# A nanobody against an unannotated Actinomycetota protein

The target is an unannotated protein from an Actinomycetota bacterium, possibly just one domain of it. The site spans a strand, neighbouring helices and adjoining loops. The binder is a 120-residue nanobody, numbered sequentially rather than by an antibody scheme.

Target sequence: MRFGCDGRDAATIYFDLHQRTLRHELYFLPAPEDQARKAELAIWVLQRNHDLYGTRFSMGPEGDIYLTGRLALEHLTVGELDRIIGVLYEVVERWFGAAVKIAYGPRT

Starting nanobody: QVQLVETGGGLVQAGGSLRLSCAASGNLSGVVYMGWFRQAPGKQRELVAAILRSGGLLYADSVKGRFTISRDNTKGSVYLQMNSLKPEDTAVYYCAAIVLGADLISYAYWGRGTQVTVSS

In silico complex, binder last:
């Protein structure tokens, strides 16, 4: 089983082409079951978004956390792809541990 | 495409040890992280341990000091050494890999899971 846009369905691909954008989406962390933890994580990622550039945390319909963004196709270059990929890896490396502690760590 | 196959689960007495293996095949060049999740009956799936692209290691606090995640970089295989097992460790354990594709969409690959049962 794959998360995110596994092969992306035809309706999703069609919509993206008509918006003339390249969407990125990185599955970051599964939702915790506890509603208080889910709310705490949501606030925390919003605070991180204040300082992020080129991507942002977003919450899927079941509460899972993603990094997402869009770039107009007319502005797409190899250099811009490298920059987006680099930012995505950097955000995960910097913030995954803190997010895990909020979602699944002890409550002391 | 990535395929993950877990082995090493089983029944063990409390205080015992198990080593889970995750054989990975396919293109792992875009891996963001790999790890182990578990799901006990009536509970939500939770993270147990993860290895980041950089090699950084993360553990749920409930397993820290008892479990060790490792990776064979030549094969892309991931392992979970579980020591000092407790009945609350009873769950289905899933190997996962989060891989960023060239289309900038990540794909989460999951194994079928392996049952770990810790008797008192």
């Amino acid at each position: 089983m794959r998360f995110g846009c596994d092969g992306r369905d035809a309706a999703t691909i069609y919509f993206d082409l008509h918006q003339r954008t390249l969407r990125h989406e990185l599955y970051f962390l599964p939702a915790p079951e506890d509603q208080a933890r889910k709310a705490e994580l949501a606030i925390w990622v919003l605070q991180r978004n204040h300082d992020l550039y080129g991507t942002r945390f977003s919450m899927g319909p079941e509460g899972d956390i993603y990094l997402t963004g869009r770039l107009a196709l007319e502005h797409l270059t190899v250099g811009e792809l490298d920059r987006i990929i680099g930012v995505l890896y950097e955000v995960v490396e910097r913030w995954f541990g803190a997010a895990v502690k909020i979602a699944y760590g002890p409550r002391t | 495409q990535v395929q993950l196959v877990e082995t090493g689960g089983g029944l063990v007495q409390a205080g015992g040890s198990l080593r889970l293996s995750c054989a990975a095949s396919g293109n792992l060049s875009g891996v963001v992280y790999m790890g182990w999740f578990r799901q006990a009956p009536g509970k939500q799936r939770e993270l147990v341990a993860a290895i980041l692209r950089s090699g950084g290691l993360l553990y749920a606090d409930s397993v820290k000091g008892r479990f060790t995640i490792s990776r064979d970089n030549t094969k892309g295989s991931v392992y979970l050494q579980m020591n000092s097992l407790k009945p609350e460790d009873t769950a289905v354990y899933y190997c996962a890999a989060i891989v960023l594709g060239a289309d900038l969409i990540s794909y989460a690959y999951w194994g079928r899971g392996t049952q770990v049962t810790v008797s008192s």

All structures and effects here are predictions from a structural model, unverified by measurement. Each variant is made from the incumbent, the best design so far, and compared with it.

## CDR2 and CDR3 across helix and strand

Consider A50I, L58F, L100Y and S106N. In CDR2, Ala50 grazes target Phe96, and Leu58 rests on Phe96 and Gly97. In CDR3, Leu100 meets target Leu88 and Tyr89, while Ser106 lies along the strand from Glu25 to Tyr27. Predicted affinity drops far below the incumbent's, and no reliable pose emerges. Every replacement is larger, so crowding is plausible.

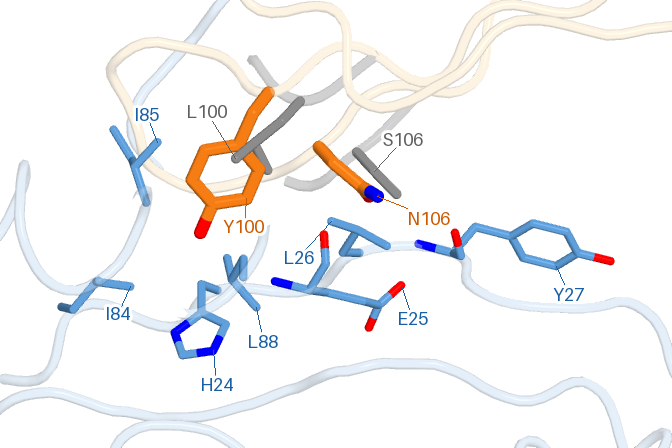
S106N and L100Y near target Glu25, Leu26 and Leu88, with old side chains gray, new ones orange and target residues blue. Dashes in these pictures mark polar contacts in a single prediction; the description keeps to bonds found in a majority of the models.

G56R replaces a CDR2 glycine that has no stable target contact. The short version: likely worse binding. Arg56 lies against target Glu93 and hydrogen-bonds to its backbone, while framework Glu46 loses target Tyr104. The new contact may not repay that loss.

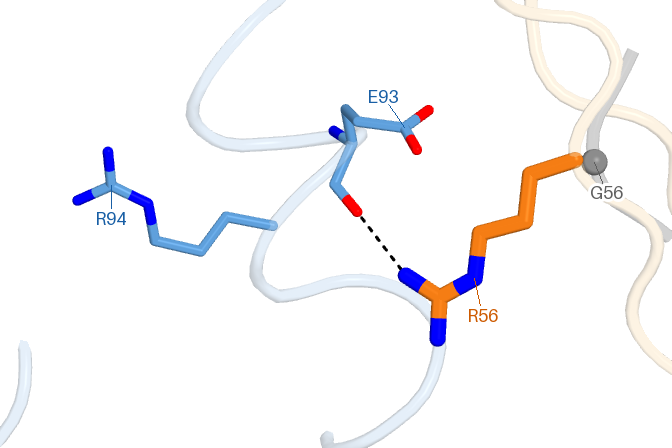
G56R beside target Glu93 and Arg94.

Next come R53M, S54T, I105V and Y109A. Binder Arg53 and Ser54 hydrogen-bond to target Glu93, and Arg53 also to Tyr89. Binder Ile105 contacts target His24 and Glu25, and Tyr109 brushes Arg2. The predicted outcome is a large loss of binding, with no trustworthy pose. Methionine cannot make arginine's side-chain hydrogen bonds, which may contribute.

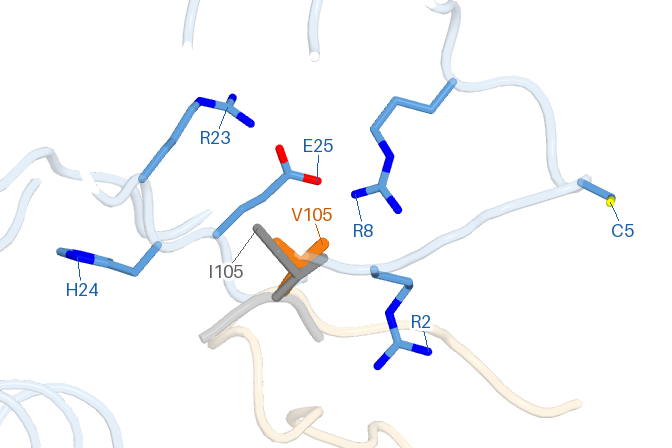
I105V near target Arg23, His24 and Glu25.

## CDR1 and the contacts around target Tyr89

Entry for V31D and Y109I, where binder Val31 only skims target Tyr89 and Tyr109 skims Arg2: a steep predicted regression from the incumbent. The model cannot place this variant with confidence, and such faint contacts do not explain why.

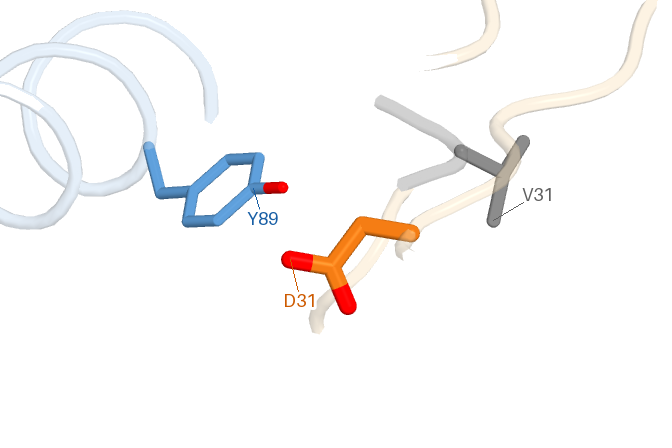
V31D near target Tyr89, laid onto the incumbent's pose.

G30H, L52T, R53T and Y109R alter all three CDRs. Binder Gly30 grazes target Tyr89 and Tyr109 grazes Arg2, while Leu52 covers Glu93 and Phe96, and Arg53 bonds to Tyr89 and Glu93. Modelling suggests much poorer binding and yields no dependable pose. The short threonines may leave the helix poorly covered.

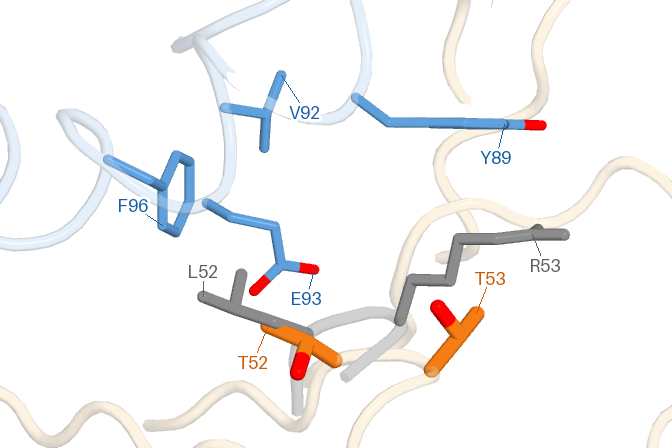
L52T and R53T near target Tyr89, Glu93 and Phe96, laid onto the incumbent's pose.

## CDR3 and its neighbours along the strand

Consider G30W, I98F, D103F and L104Q. Binder Gly30 and Asp103 lightly touch target Tyr89 and Arg23, respectively, and Ile98 leans on Tyr27. Binder Leu104 sits among target Leu22, His24, Leu81 and Ile85, its backbone paired with Glu25. Computed affinity falls sharply, and the pose is uncertain. Polar glutamine probably suits that greasy pocket badly, though the added aromatic bulk could also be responsible.

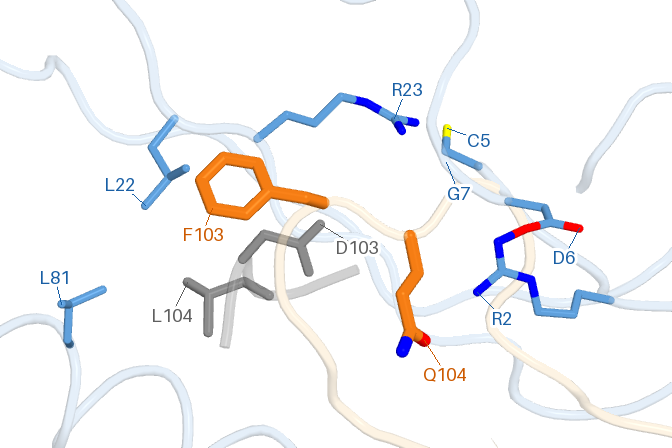
L104Q and D103F near target Leu22, Arg23 and Leu81, laid onto the incumbent's pose.

G56R returns with Y107T. Binder Gly56 has no lasting contact, and Tyr107 rests against target Arg2. In short, binding is likely better, and this variant becomes the incumbent. Arg56 again touches target Glu93 and bonds to its backbone, now adding a salt bridge, while binder Arg53 and Ser54 lose their backbone bonds to it. Thr107 makes no steady contact. Since G56R alone fares worse, Y107T makes the difference in this background, perhaps by letting the binder settle differently.

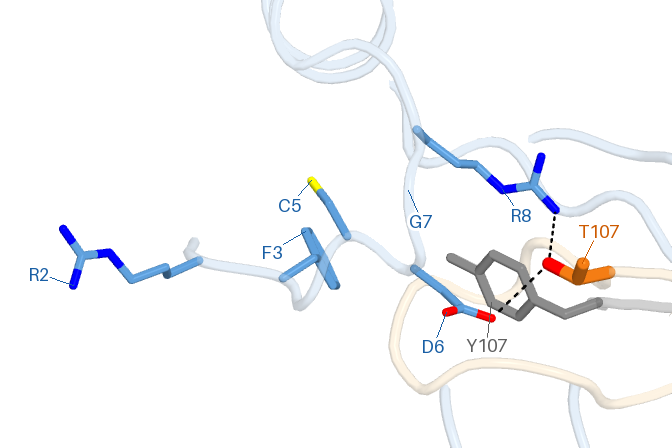
Y107T near target Arg2, Phe3 and Cys5.

V32Y and R56K follow. Binder Val32 nestles among target Leu26, Tyr89 and Val92, and Arg56 holds Glu93. The expected outcome is a major loss of binding, without a credible pose. Lysine keeps the charge, so an oversized tyrosine is the more natural suspect, but the two are not tested apart.

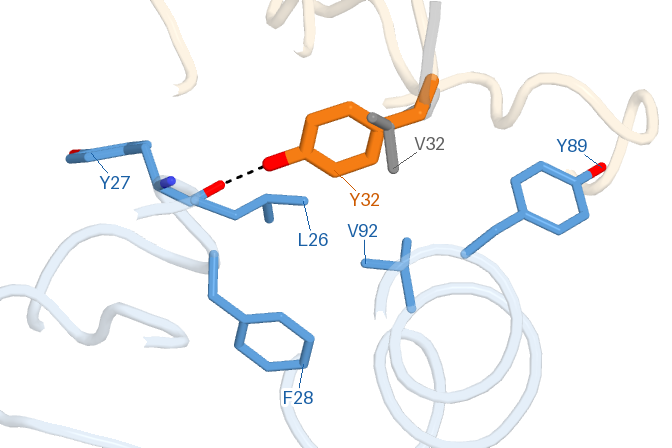
V32Y among target Leu26, Tyr89 and Val92.

Entry for A108I, at a CDR3 alanine lying against target Tyr27: essentially no predicted change from the incumbent, which stays. Ile108 meets the same ring and gains no new partner, suggesting room for a larger side chain but little reward here.

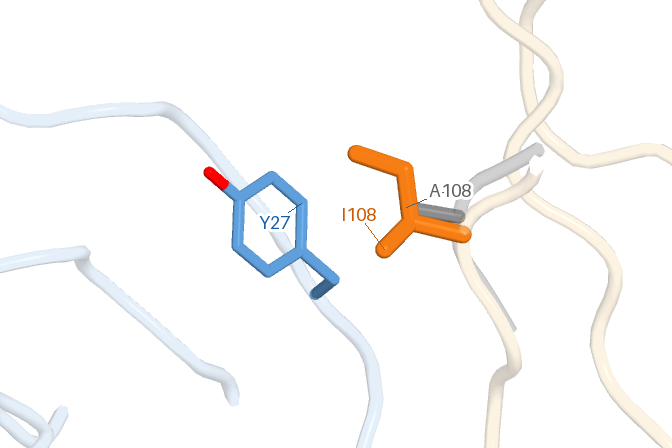
A108I beside target Tyr27.

L100Q, A102L, S106R and A108P all fall in CDR3. Leu100 contacts target Tyr89, Ala102 brushes Phe3, Ser106 bonds to the backbone of Glu25 and Tyr27, and Ala108 meets Tyr27. The calculation suggests far weaker binding, with no settled pose. A long arginine or a rigid proline could disturb the pairing with the strand.

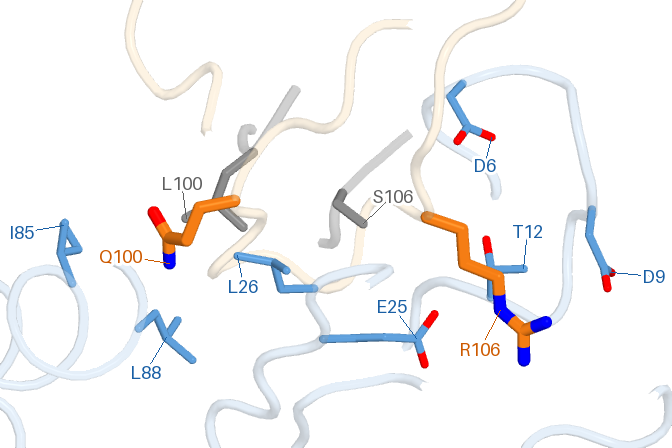
S106R and L100Q near target Glu25, Leu26 and Leu88.

Consider I105K, at a binder residue lying across target His24 and Glu25. Predicted affinity is greatly lowered. Lys105 scarcely reaches Glu25 despite their opposite charges, and binder Ser106 loses a hydrogen bond to that residue's backbone. Branched isoleucine favors an extended chain and probably keeps this segment seated better than flexible lysine.

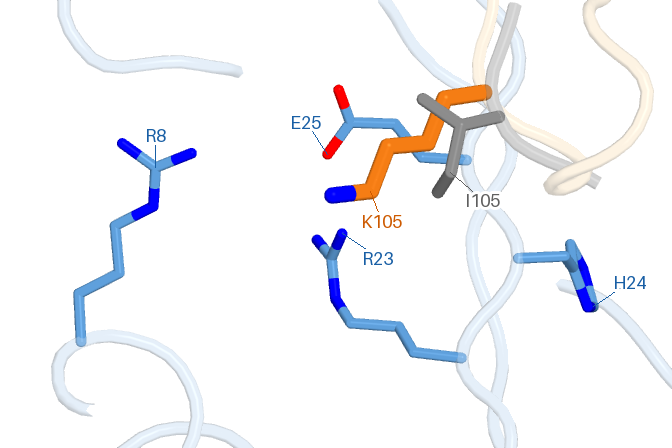
I105K near target His24 and Glu25.

## The helical face and the strand beside it

L58I reshapes the CDR2 side chain resting on target Phe96 and Gly97. The short version: likely better binding, and L58I joins the incumbent. Ile58 keeps those contacts and reaches target Val100. Binder Ala50 now presses on Phe96, and framework Asp61 forms a salt bridge with target Lys101, although Arg56 loses its bridge to Glu93. Branching nearer the backbone seems to fit this helix better at the same size.

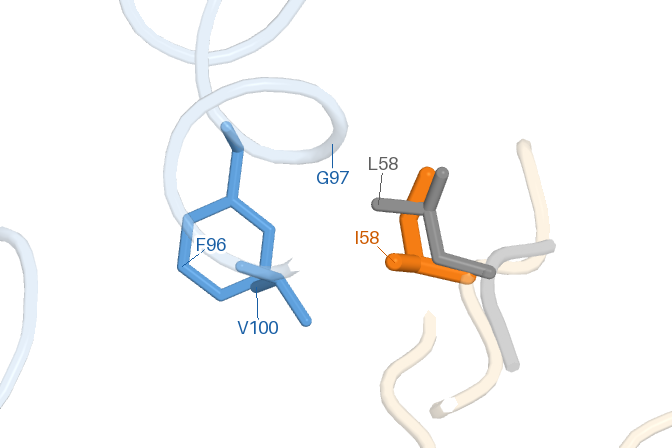
L58I against target Phe96, Gly97 and Val100.

V32I, R56Q, L104V and I105L come together. Binder Val32 touches target Leu26 and Val92, and Arg56 bonds to the Glu93 backbone. Binder Leu104 contacts target Leu22, His24 and Ile85 and pairs with Glu25, while Ile105 meets His24. The modelled outcome is a large loss of binding.

Val104 still finds hydrophobic partners but loses the backbone pairing, and Leu105 shifts to target Ile13. Gln56 hardly meets Glu93, and the bridge from binder Asp61 to Lys101 disappears. Ile32 adds target Tyr89, and binder Arg53 and Ser54 regain backbone bonds to Glu93, but these gains apparently cannot offset the losses, notably along the strand.

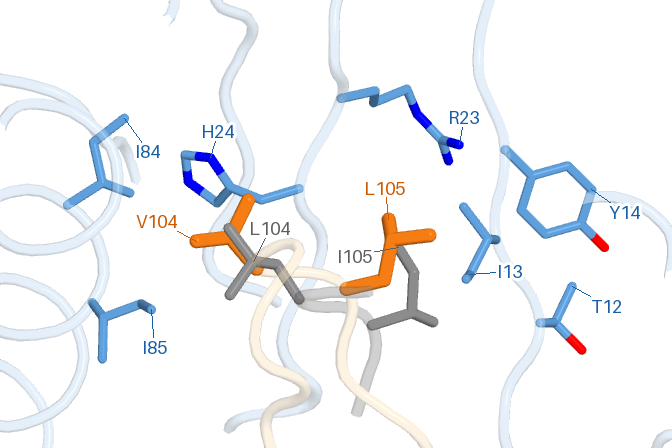
L104V and I105L near target Ile13, His24 and Ile85.

Entry for G30L, Y33K, I98M and A108D. Binder Gly30 skims target Tyr89, Tyr33 bonds to the Phe28 backbone and lies on Phe96, and Ile98 and Ala108 touch Tyr27. The prediction is a severe regression, with no convincing pose. Placing charges against aromatic surfaces is one possible cause.

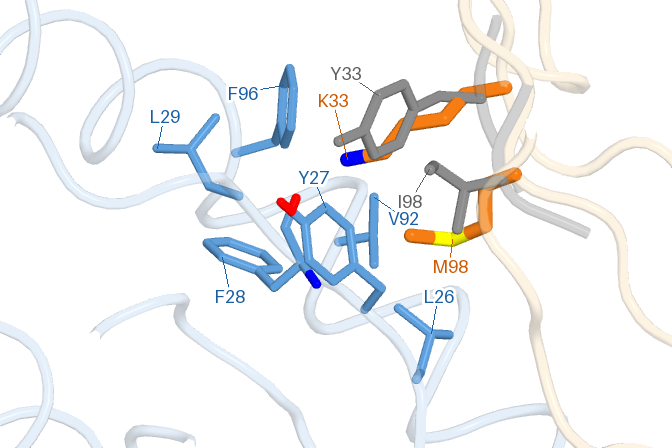
Y33K and I98M near target Tyr27, Phe28 and Phe96, laid onto the incumbent's pose.

Y33M, L52Y, I58H and I105D affect both surfaces. Binder Tyr33, Leu52 and Ile58 surround target Phe96, and Ile105 contacts His24. Modelling points to much poorer binding and leaves the pose unresolved. The cluster around Phe96 may be disrupted, and Asp105 could be repelled by target Glu25.

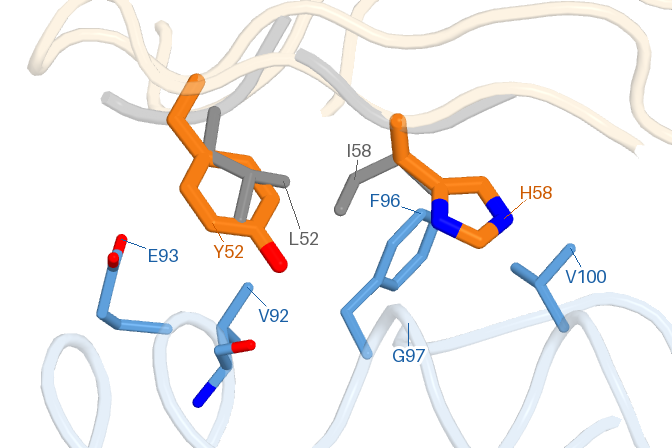
L52Y and I58H near target Glu93, Phe96 and Val100, laid onto the incumbent's pose.

Consider Y33M with S106H. Binder Tyr33 links target Phe28 and Phe96, while Ser106 touches Leu26 and bonds to the Glu25 and Tyr27 backbone. Expected affinity is far lower, and no firm pose is found. Methionine lacks tyrosine's hydroxyl, and histidine may not fit where serine does. Either could account for it.

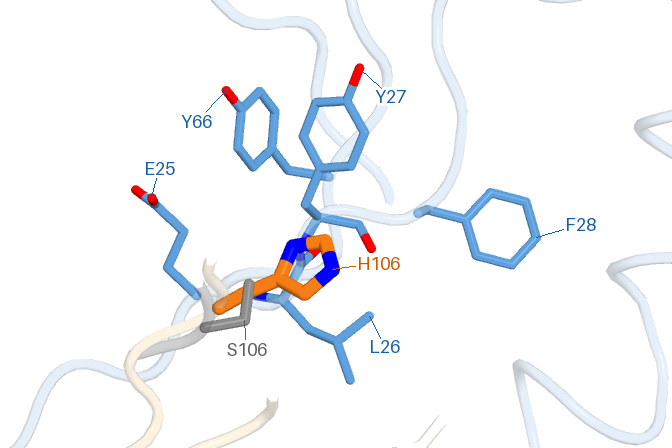
S106H near target Glu25, Leu26 and Tyr27.

V31L, L57I, I98V and A108I all exchange aliphatic side chains. Binder Val31 and Leu57 have no persistent contacts, while Ile98 and Ala108 lie against target Tyr27. In brief, binding is likely better, and all four changes are kept.

Val98 and Ile108 both retain Tyr27, and Ile108 also reaches target Pro30. Leu31 grazes target Tyr89, which now hydrogen-bonds to the backbone of binder Gly30. Ile57 still has no steady partner. Framework Phe37 gains target Tyr104 and Arg56 again rests on Glu93, while Ile58 loses Val100. A108I alone was neutral in an earlier incumbent, so the smaller Val98 may help it fit, but no single change can be credited.

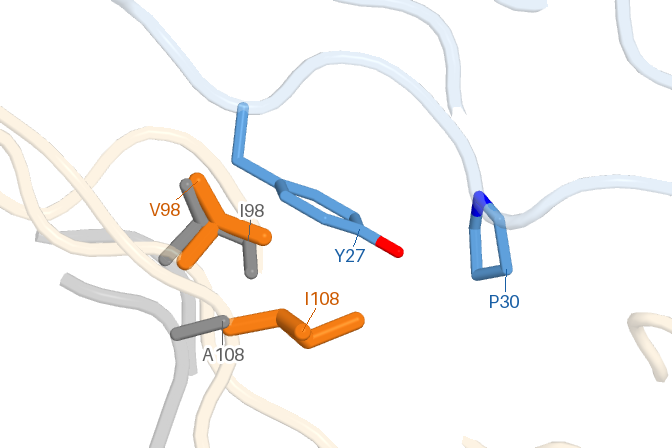
A108I and I98V beside target Tyr27 and Pro30.

## What this target wants from a binder

That last variant is the best overall, with a confidently modelled interface and far better predicted binding than the start. It carries V31L, G56R, L57I, L58I, I98V, Y107T and A108I.

Final nanobody: QVQLVETGGGLVQAGGSLRLSCAASGNLSGLVYMGWFRQAPGKQRELVAAILRSGRIIYADSVKGRFTISRDNTKGSVYLQMNSLKPEDTAVYYCAAVVLGADLISTIYWGRGTQVTVSS

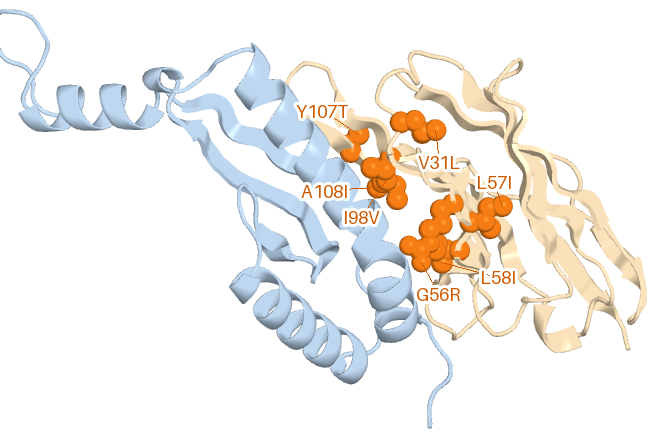
The final complex, target pale blue and binder pale orange, with side chains that differ from the start as orange spheres.

Along the strand, the predictions favor a CDR3 that pairs its backbone with target Glu25. Binder Leu104 fills the pocket of target Leu22, His24, Leu81 and Ile85, followed by branched Ile105 and small, hydrogen-bonding Ser106. Aliphatic side chains at binder positions 98 and 108 suit target Tyr27, and threonine is preferred to tyrosine at 107 when Arg56 is present.

On the helical face, they favor enclosing target Phe96 with binder Tyr33, Leu47, Ala50, Leu52 and Ile58, with isoleucine preferred to leucine at 58. Compact Val32 fits between target Leu26 and Val92. Binder Ser54 and Arg56 supply hydrogen bonds to target Glu93, though Arg56 does not help alone, and Gly30 and Arg53 meet Tyr89. The framework contributes too, with Phe37, Glu46 and Leu47 on target Tyr104, and Gln44 bonding to the backbone of Glu33, Asp34 and Ala103.

The clearest change to avoid is lysine at binder position 105. The predictions also disfavor variants that enlarge Val32 or Ser106, replace Tyr33 or Leu104, or put charges against the aromatic patches, though those warnings all rest on changes made in combination.